Scientist: The target is the bacterial UPF0102 protein A4E57_00250, with this sequence: MSSREEGLRGEEMAIEALKGKGYRIVERNHRNRLGEIDVVAEEGGCLVFVEVKKRNSGRFGEAICAVDERKQRQLARAALFYMKVHDCFGRSVRFDVIGIDNERVKIVKNAFLVEEHG

The starting design is a 73-residue minibinder: MKPVIHVKVTPKNFNPENKEEQLEQGVQIGALAALGFLALLDEGVDPEEAKEELQELVDKDGGFSVEFELEYE

Modelled complex:
Amino acid sequence: MSSREEGLRGEEMAIEALKGKGYRIVERNHRNRLGEIDVVAEEGGCLVFVEVKKRNSGRFGEAICAVDERKQRQLARAALFYMKVHDCFGRSVRFDVIGIDNERVKIVKNAFLVEEHG
Amino acid sequence: MKPVIHVKVTPKNFNPENKEEQLEQGVQIGALAALGFLALLDEGVDPEEAKEELQELVDKDGGFSVEFELEYE
């Protein structure tokens, strides 16, 4: 199986899991000049920016859904640009993470908190 | 000396019937702005320049006034 085909399956699993949990998919693989967002969705009146994490290590870990601080910062910047372009700063927003390990899918809502300035 | 960004977010049209929701939205905007600042510093952007870039991003009419204060520790 090619890397492209495996990446597409991972994304499809994430999208199906989100739909199964009541999310409405707004956009997939959003790219703007300030960064990338794997999925933009809506859930419970909230605009949700979703990071998809796939692990092929074969290990189960509590960190499967963890997003490091640098990635959190990059996602926030990309989301700010998205919100400027779509004129949606007045909306409630949230960052979710989907962890995929083999055929298991885990959705962590509101996956990271306010971080300190540095 | 490390730069620290303080973000103050104020609703432009405060509505006491939606006070809790507006407060939550303001906290989220502030958190996003603070993380965005750190992302710019990660790329080597000068702190004053990073503040100005963020100001441009959030100066849209989005229902909130966002003020930045840059401090060094």
């Amino acid at each position: 199986m090619s890397s492209r085909e495996e990446g597409l399956r991972g994304e499809e699993m994430a999208i199906e899991a989100l739909k199964g949990k009541g999310y409405r998919i707004v956009e997939r693989n959003h790219r703007n000049r300030l960064g990338e967002i794997d999925v933009v969705a809506e859930e419970g009146g909230c605009l949700v920016f979703v990071e998809v994490k796939k692990r092929n290590s074969g290990r189960f870990g509590e960190a499967i859904c963890a997003v490091d601080e640098r990635k959190q910062r990059q996602l926030a910047r990309a989301a700010l640009f998205y919100m400027k372009v779509h004129d949606c700063f007045g909306r409630s927003v949230r960052f979710d993470v989907i962890g995929i390990d083999n055929e298991r899918v885990k959705i962590v809502k509101n996956a990271f908190l306010v971080e300190e300035h540095g | 000396m490390k730069p620290v960004i303080h973000v103050k977010v104020t609703p432009k049209n405060f509505n006491p019937e939606n006070k809790e929701e507006q407060l939550e939205q303001g906290v989220q905007i502030g958190a996003l702005a603070a993380l965005g600042f750190l992302a710019l510093l990660d790329e080597g952007v000068d702190p004053e320049e990073a503040k100005e870039e963020l100001q441009e991003l959030v100066d849209k009419d989005g229902g909130f006034s966002v003020e930045f204060e840059l401090e060094y520790e």

How does it sit on the target?

Colleague: The structures and binding effects are all computed estimates that experiments would have to confirm. The binder's first helix lies against a target helix. Binder L32 rests on target A76, L80 and F95, and binder L35 on target R73 and A76. Binder L38, A39 and L40 lie along target R73 and R77, which form salt bridges with binder D42 and E43, respectively. Earlier in that helix, binder Q25 hydrogen-bonds to the backbone of target G90. From the second helix, binder L57 meets target L34, F81 and K84, while binder V58 touches target F89.

Scientist: Does L32N improve the binder's affinity for the target?

Colleague: No, predicted affinity drops, so the starting design remains the current lead. The leucine covers target A76, L80 and F95, whereas the asparagine variant cannot be placed reliably. A polar amide probably suits this hydrophobic patch poorly.

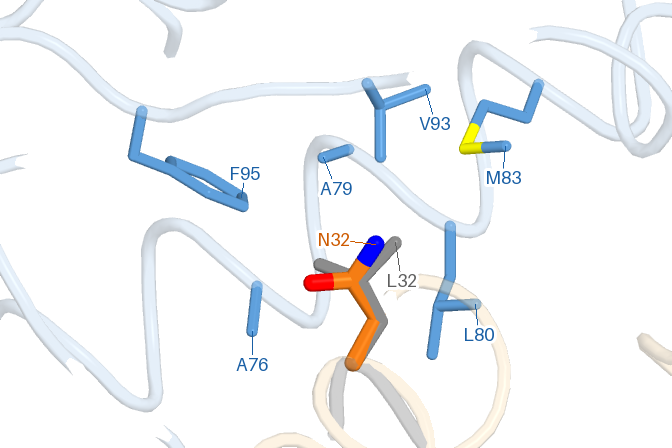
L32N is overlaid on the earlier pose near target A76, L80 and F95, with the old side chain gray, the new one orange and target residues blue. These views use one predicted model apiece and draw its polar contacts as dashes; a bond that most other predictions lack is treated as absent in the text.

Scientist: Suppose G36A were present. Would this be a poorer binder?

Colleague: No, it is predicted to be a better one, and it becomes the current lead. Glycine only grazes target A76, R77 and L80, while alanine settles against R77. Binder I29 also gains contact with target F89. The methyl group may fill a small gap, and alanine generally favors a helix more than glycine does.

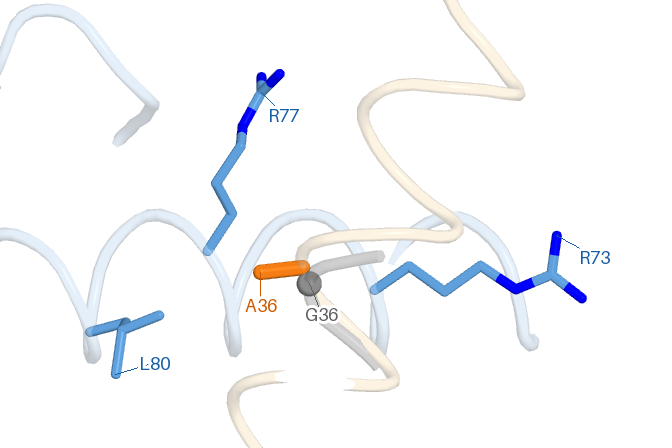
G36A is shown with target R73, R77 and L80.

Scientist: Is L35D deleterious to binding?

Colleague: Yes, it is predicted to be severely deleterious. Leucine lies against target R73 and A76, and with aspartate no dependable arrangement emerges. An acid near an arginine can look attractive, but this position seems to need nonpolar contact, which the arginine's carbon stem can also offer.

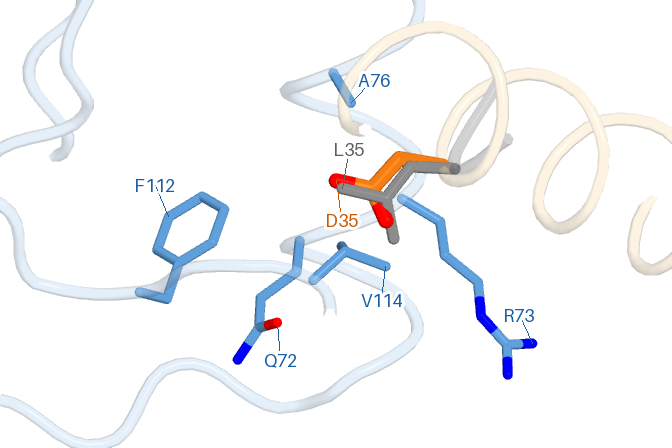
L35D is overlaid on the earlier pose beside target R73, A76 and V114.

Scientist: Is the variant with H6Q and D42L worse at binding than the current lead?

Colleague: Yes, it is computed to be far worse. Binder H6, on the first strand, has no consistent target contact, while binder D42 touches target R70 and pairs with R73. The variant's position on the target is uncertain. Losing the salt bridge is a plausible cause, but the two changes cannot be separated.

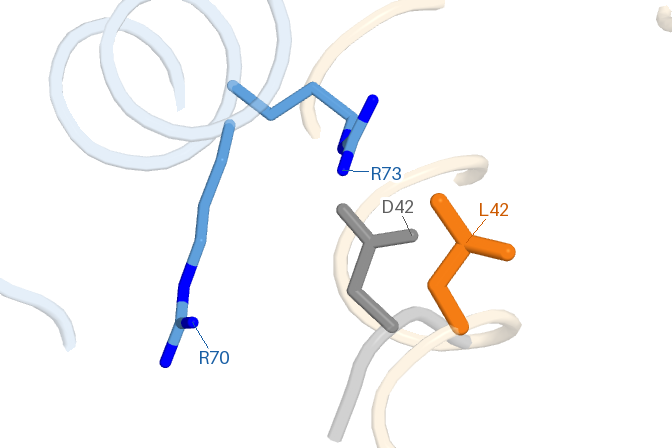
D42L is shown with target R70 and R73.

Scientist: Would swapping the current lead for the variant with E21R and A39V improve our hit?

Colleague: No, the prediction is a large setback. Binder E21, in the first helix, makes no lasting contact, whereas binder A39 nestles against target R73 and R77. No trustworthy complex emerges with both changes. Valine may crowd the arginines, though this design alone cannot distinguish that from the charge reversal.

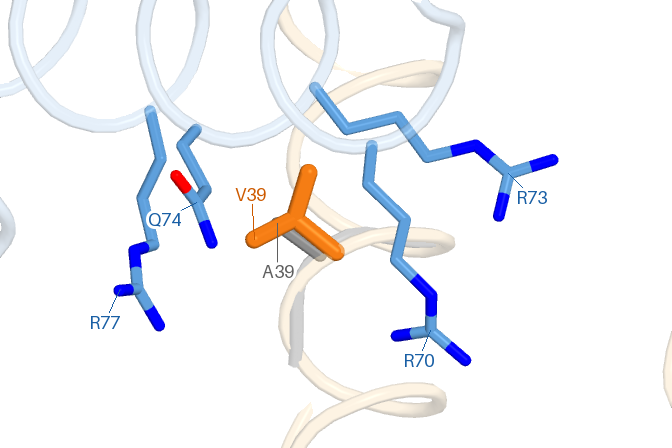
A39V is overlaid on the earlier pose among target R70, R73, Q74 and R77.

Scientist: Is L32E together with F64M favorable for binding?

Colleague: No, the pair is predicted to be highly unfavorable. In the current lead, binder L32 contacts target A76 and F95, and binder F64, on the second strand, contacts target F89. The variant has no clear placement. Burying a charge at position 32 is probably costly, in keeping with L32N, but losing the aromatic ring may contribute.

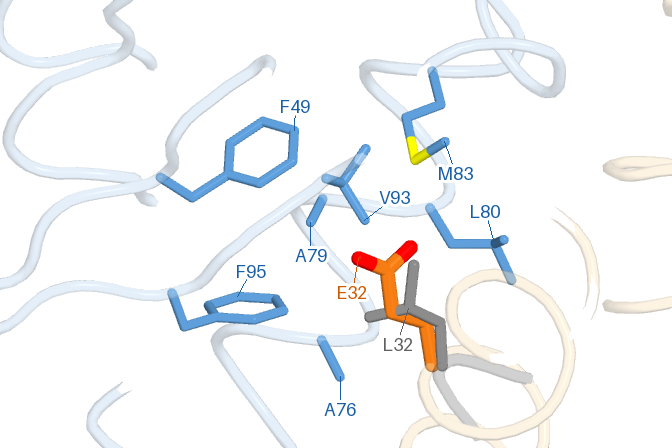
L32E is overlaid on the earlier pose near target A76, L80, M83 and F95.

Scientist: Can you tell me whether V58K improves affinity?

Colleague: It does not; modelled affinity falls sharply. In the current lead, this valine only brushes target L80 and F89, yet lysine leaves the binding geometry unresolved. Even a light contact may lie in surroundings too hydrophobic for a long, charged side chain.

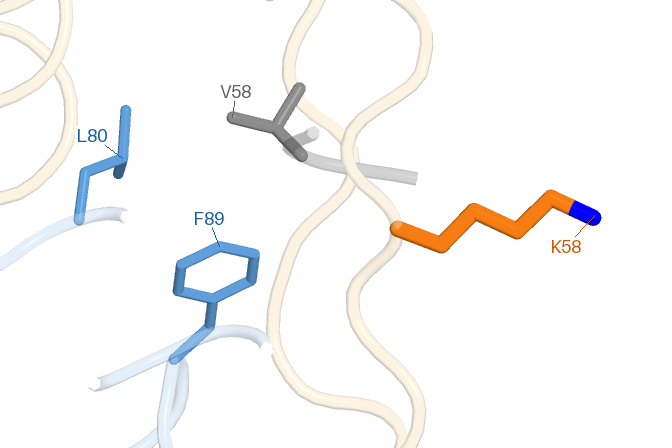
V58K is overlaid on the earlier pose beside target L80 and F89.

Scientist: Suppose A39V were the only change to the current lead. Would it become a poorer binder?

Colleague: Yes, a much poorer one by prediction. Alanine's fit against target R73 and R77 gives way to an uncertain complex, so valine is enough to do harm without E21R. Its branched side chain may be too wide here, and it is also less comfortable in a helix.

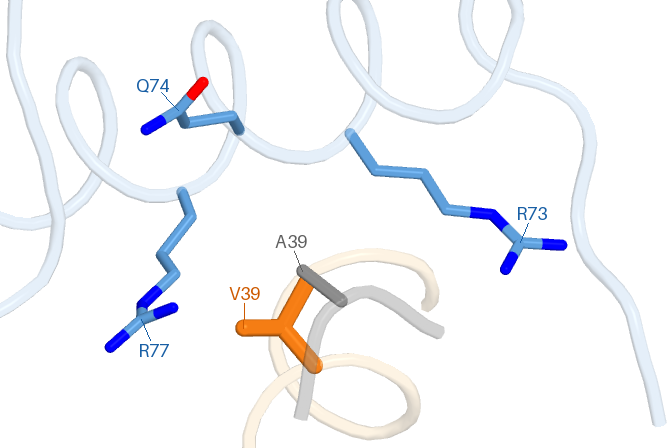
A39V is shown with target R73, Q74 and R77.

Scientist: Is combining A31Y with L57A deleterious to binding?

Colleague: Yes, the predicted harm is large. Binder A31, in the first helix, just reaches target V114, while binder L57 spans target L34, L80, F81 and K84. The variant cannot be positioned with confidence. Tyrosine could crowd one site, or alanine could leave the other uncovered, and either might explain the loss.

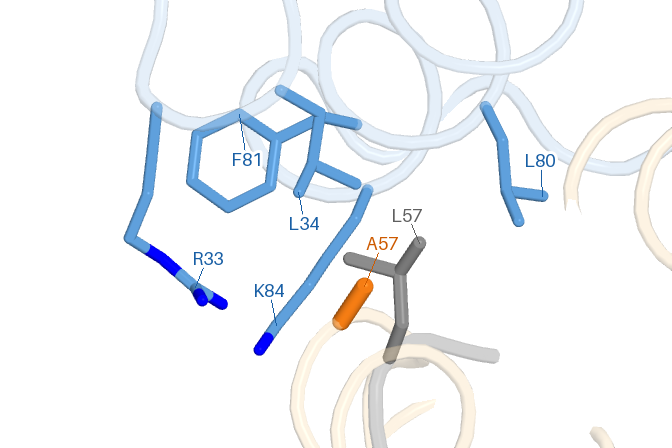
L57A is shown with target L34, L80, F81 and K84.

Scientist: Does the design with A39W and L57Y bind worse than the current lead?

Colleague: Yes, it is expected to bind far worse. Large aromatics replace the alanine facing target R73 and R77 and the leucine facing the patch around target F81, and no convincing fit results. Crowding by tryptophan would agree with A39V, but the tyrosine's own effect is unknown.

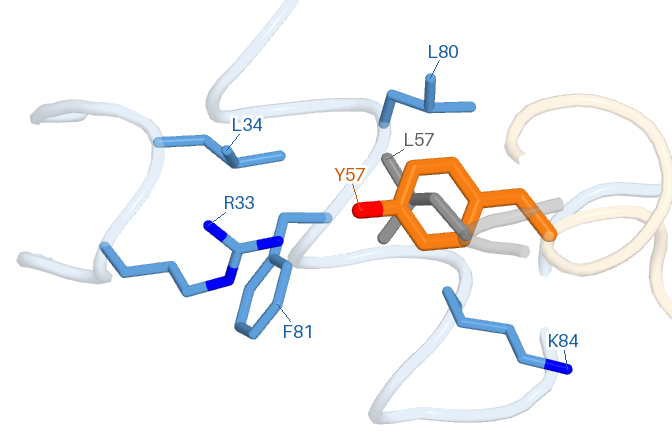
L57Y is shown with target L34, L80, F81 and K84.

Scientist: Would moving to the I29S variant improve our hit?

Colleague: No, it is a major predicted setback. Binder I29 leans on target F89 from the first helix, and the serine variant has no well-defined seat. A small polar side chain probably cannot supply the same hydrophobic cover for that ring.

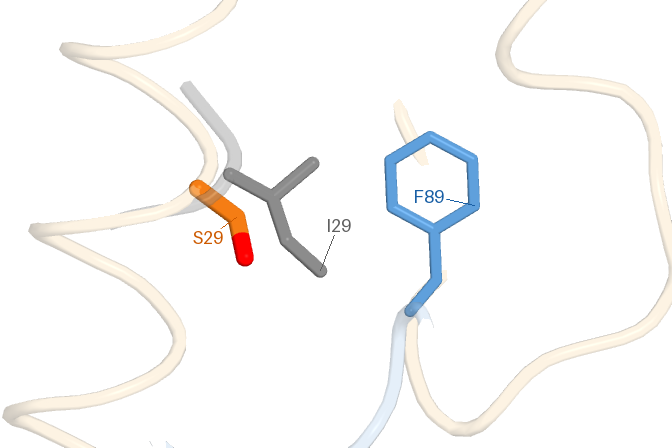
I29S is shown with target F89.

Scientist: Is A33K a favorable change for binding?

Colleague: No, it is computed to be very unfavorable. Binder A33, also in the first helix, makes only faint contact with target L80, and with lysine the placement becomes unreliable. That contact explains little, though there may be no room for a long, charged residue.

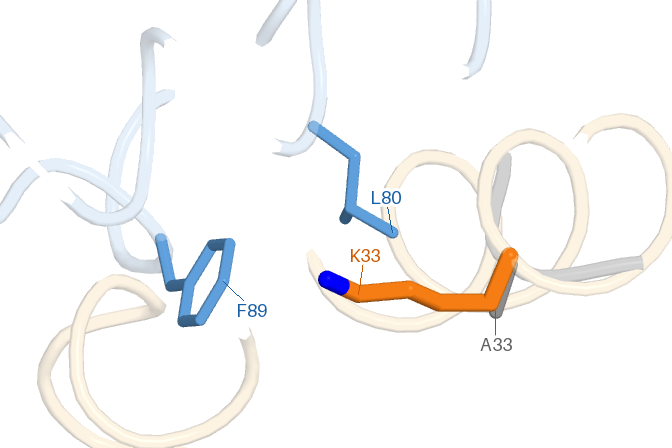
A33K is overlaid on the earlier pose near target L80 and F89.

Scientist: Does A39K raise affinity for the target?

Colleague: No, predicted affinity drops steeply, and the current lead still carries only G36A. Alanine tucks against target R73 and R77, while lysine yields no credible arrangement. Charge repulsion may contribute, but size is the explanation that also fits valine and the design containing tryptophan.

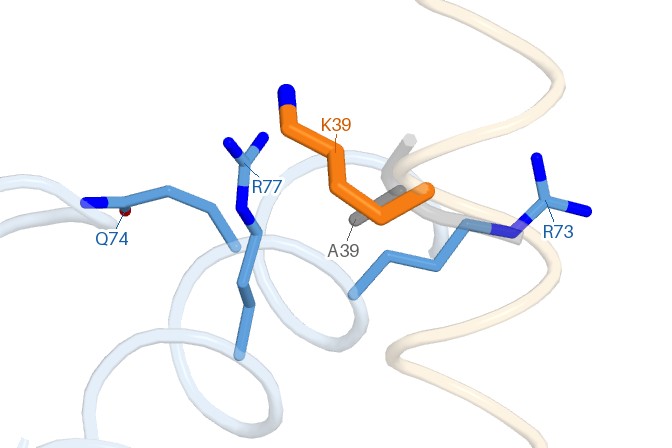
A39K is shown with target R73, Q74 and R77.

Scientist: Suppose L40F were added. Would the design bind more poorly?

Colleague: No, it is predicted to bind far better, and it becomes the current lead, keeping G36A. Leucine touches target R77, and phenylalanine holds that contact while reaching target L34 in a loop. Elsewhere, binder L32 picks up target M83, and binder E56 gains a backbone hydrogen bond to target K84. The broad ring plausibly bridges the target's helix and loop, seating the binder more snugly.

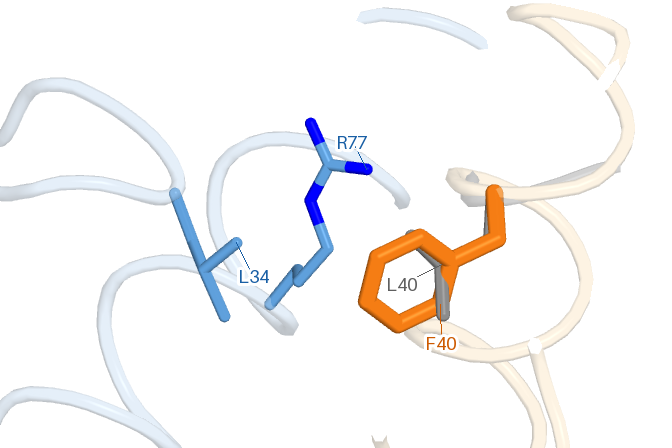
L40F is shown with target L34 and R77.

Scientist: Is L32I deleterious to binding?

Colleague: No, it is roughly neutral in the predictions, and the current lead keeps its leucine. Isoleucine retains target A76, L80 and F95 but loses M83. Alongside the asparagine and glutamate designs, this suggests that hydrophobic character matters more here than exact shape.

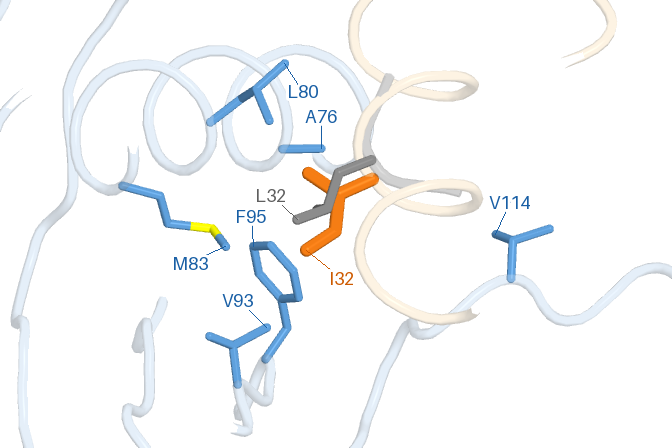
L32I is shown with target A76, L80, M83 and F95.

Scientist: Is the variant with L57I and D61S worse at binding than the current lead?

Colleague: No, it is predicted to be better, and both changes are kept. At binder position 57, isoleucine holds target L80 and F81, gives up L34 and adds K84. Further along the second helix, binder D61 scarcely meets target D87, whereas serine rests on target F89. Binder K60 now contacts target K84, and binder E56 loses its hydrogen bond to that residue. The gain might come from rearranged hydrophobic contacts or from removing an acid near target D87, so neither change can be credited alone.

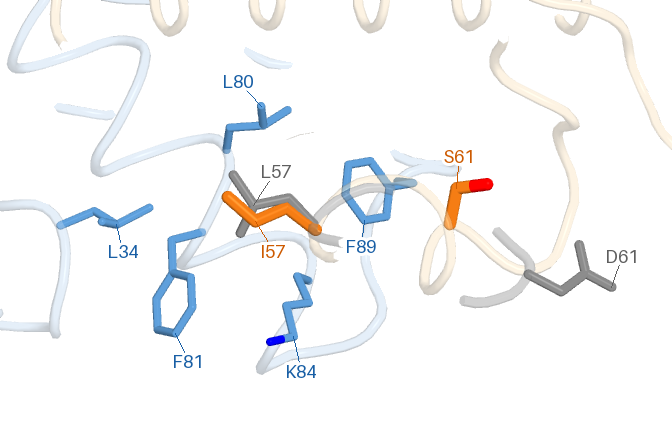
L57I and D61S are shown with target L34, L80, F81, K84 and F89.

Scientist: Which design is best overall?

Colleague: The one carrying G36A, L40F, L57I and D61S. It is predicted to bind far better than the start, with a confidently modelled interface. Its sequence is: MKPVIHVKVTPKNFNPENKEEQLEQGVQIGALAALAFLAFLDEGVDPEEAKEELQEIVDKSGGFSVEFELEYE

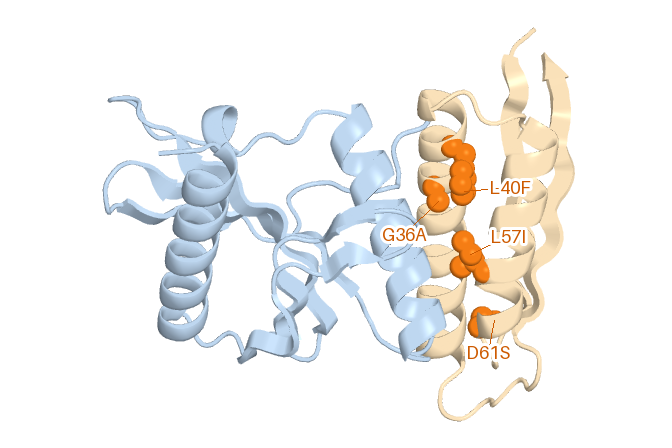
The whole final complex shows the target in pale blue and the binder in pale orange, with G36A, L40F, L57I and D61S as orange spheres.

Scientist: What does this target want from a binder?

Colleague: The predictions favor a helix with a hydrophobic face against the target's helix. On the binder, that means leucine or isoleucine at 32, leucine at 35 and isoleucine at 29. Alanine suits 36 and 39, close against the target's arginines, and phenylalanine at 40 reaches both target L34 and R77.

Polar contacts border this core in the modelled complex. Binder D42, E43 and E53 form salt bridges with target R73, R77 and R33, respectively, while binder Q25 and Q28 hydrogen-bond to the target backbone at G90, R91 and V93, though no design isolates their value. On the binder's second helix, the predictions favor isoleucine at 57 together with serine at 61.

They disfavor the polar or charged replacements tried at binder positions 29, 32 and 35, lysine at 33 or 58 despite the light contacts there, and side chains larger than alanine at 39.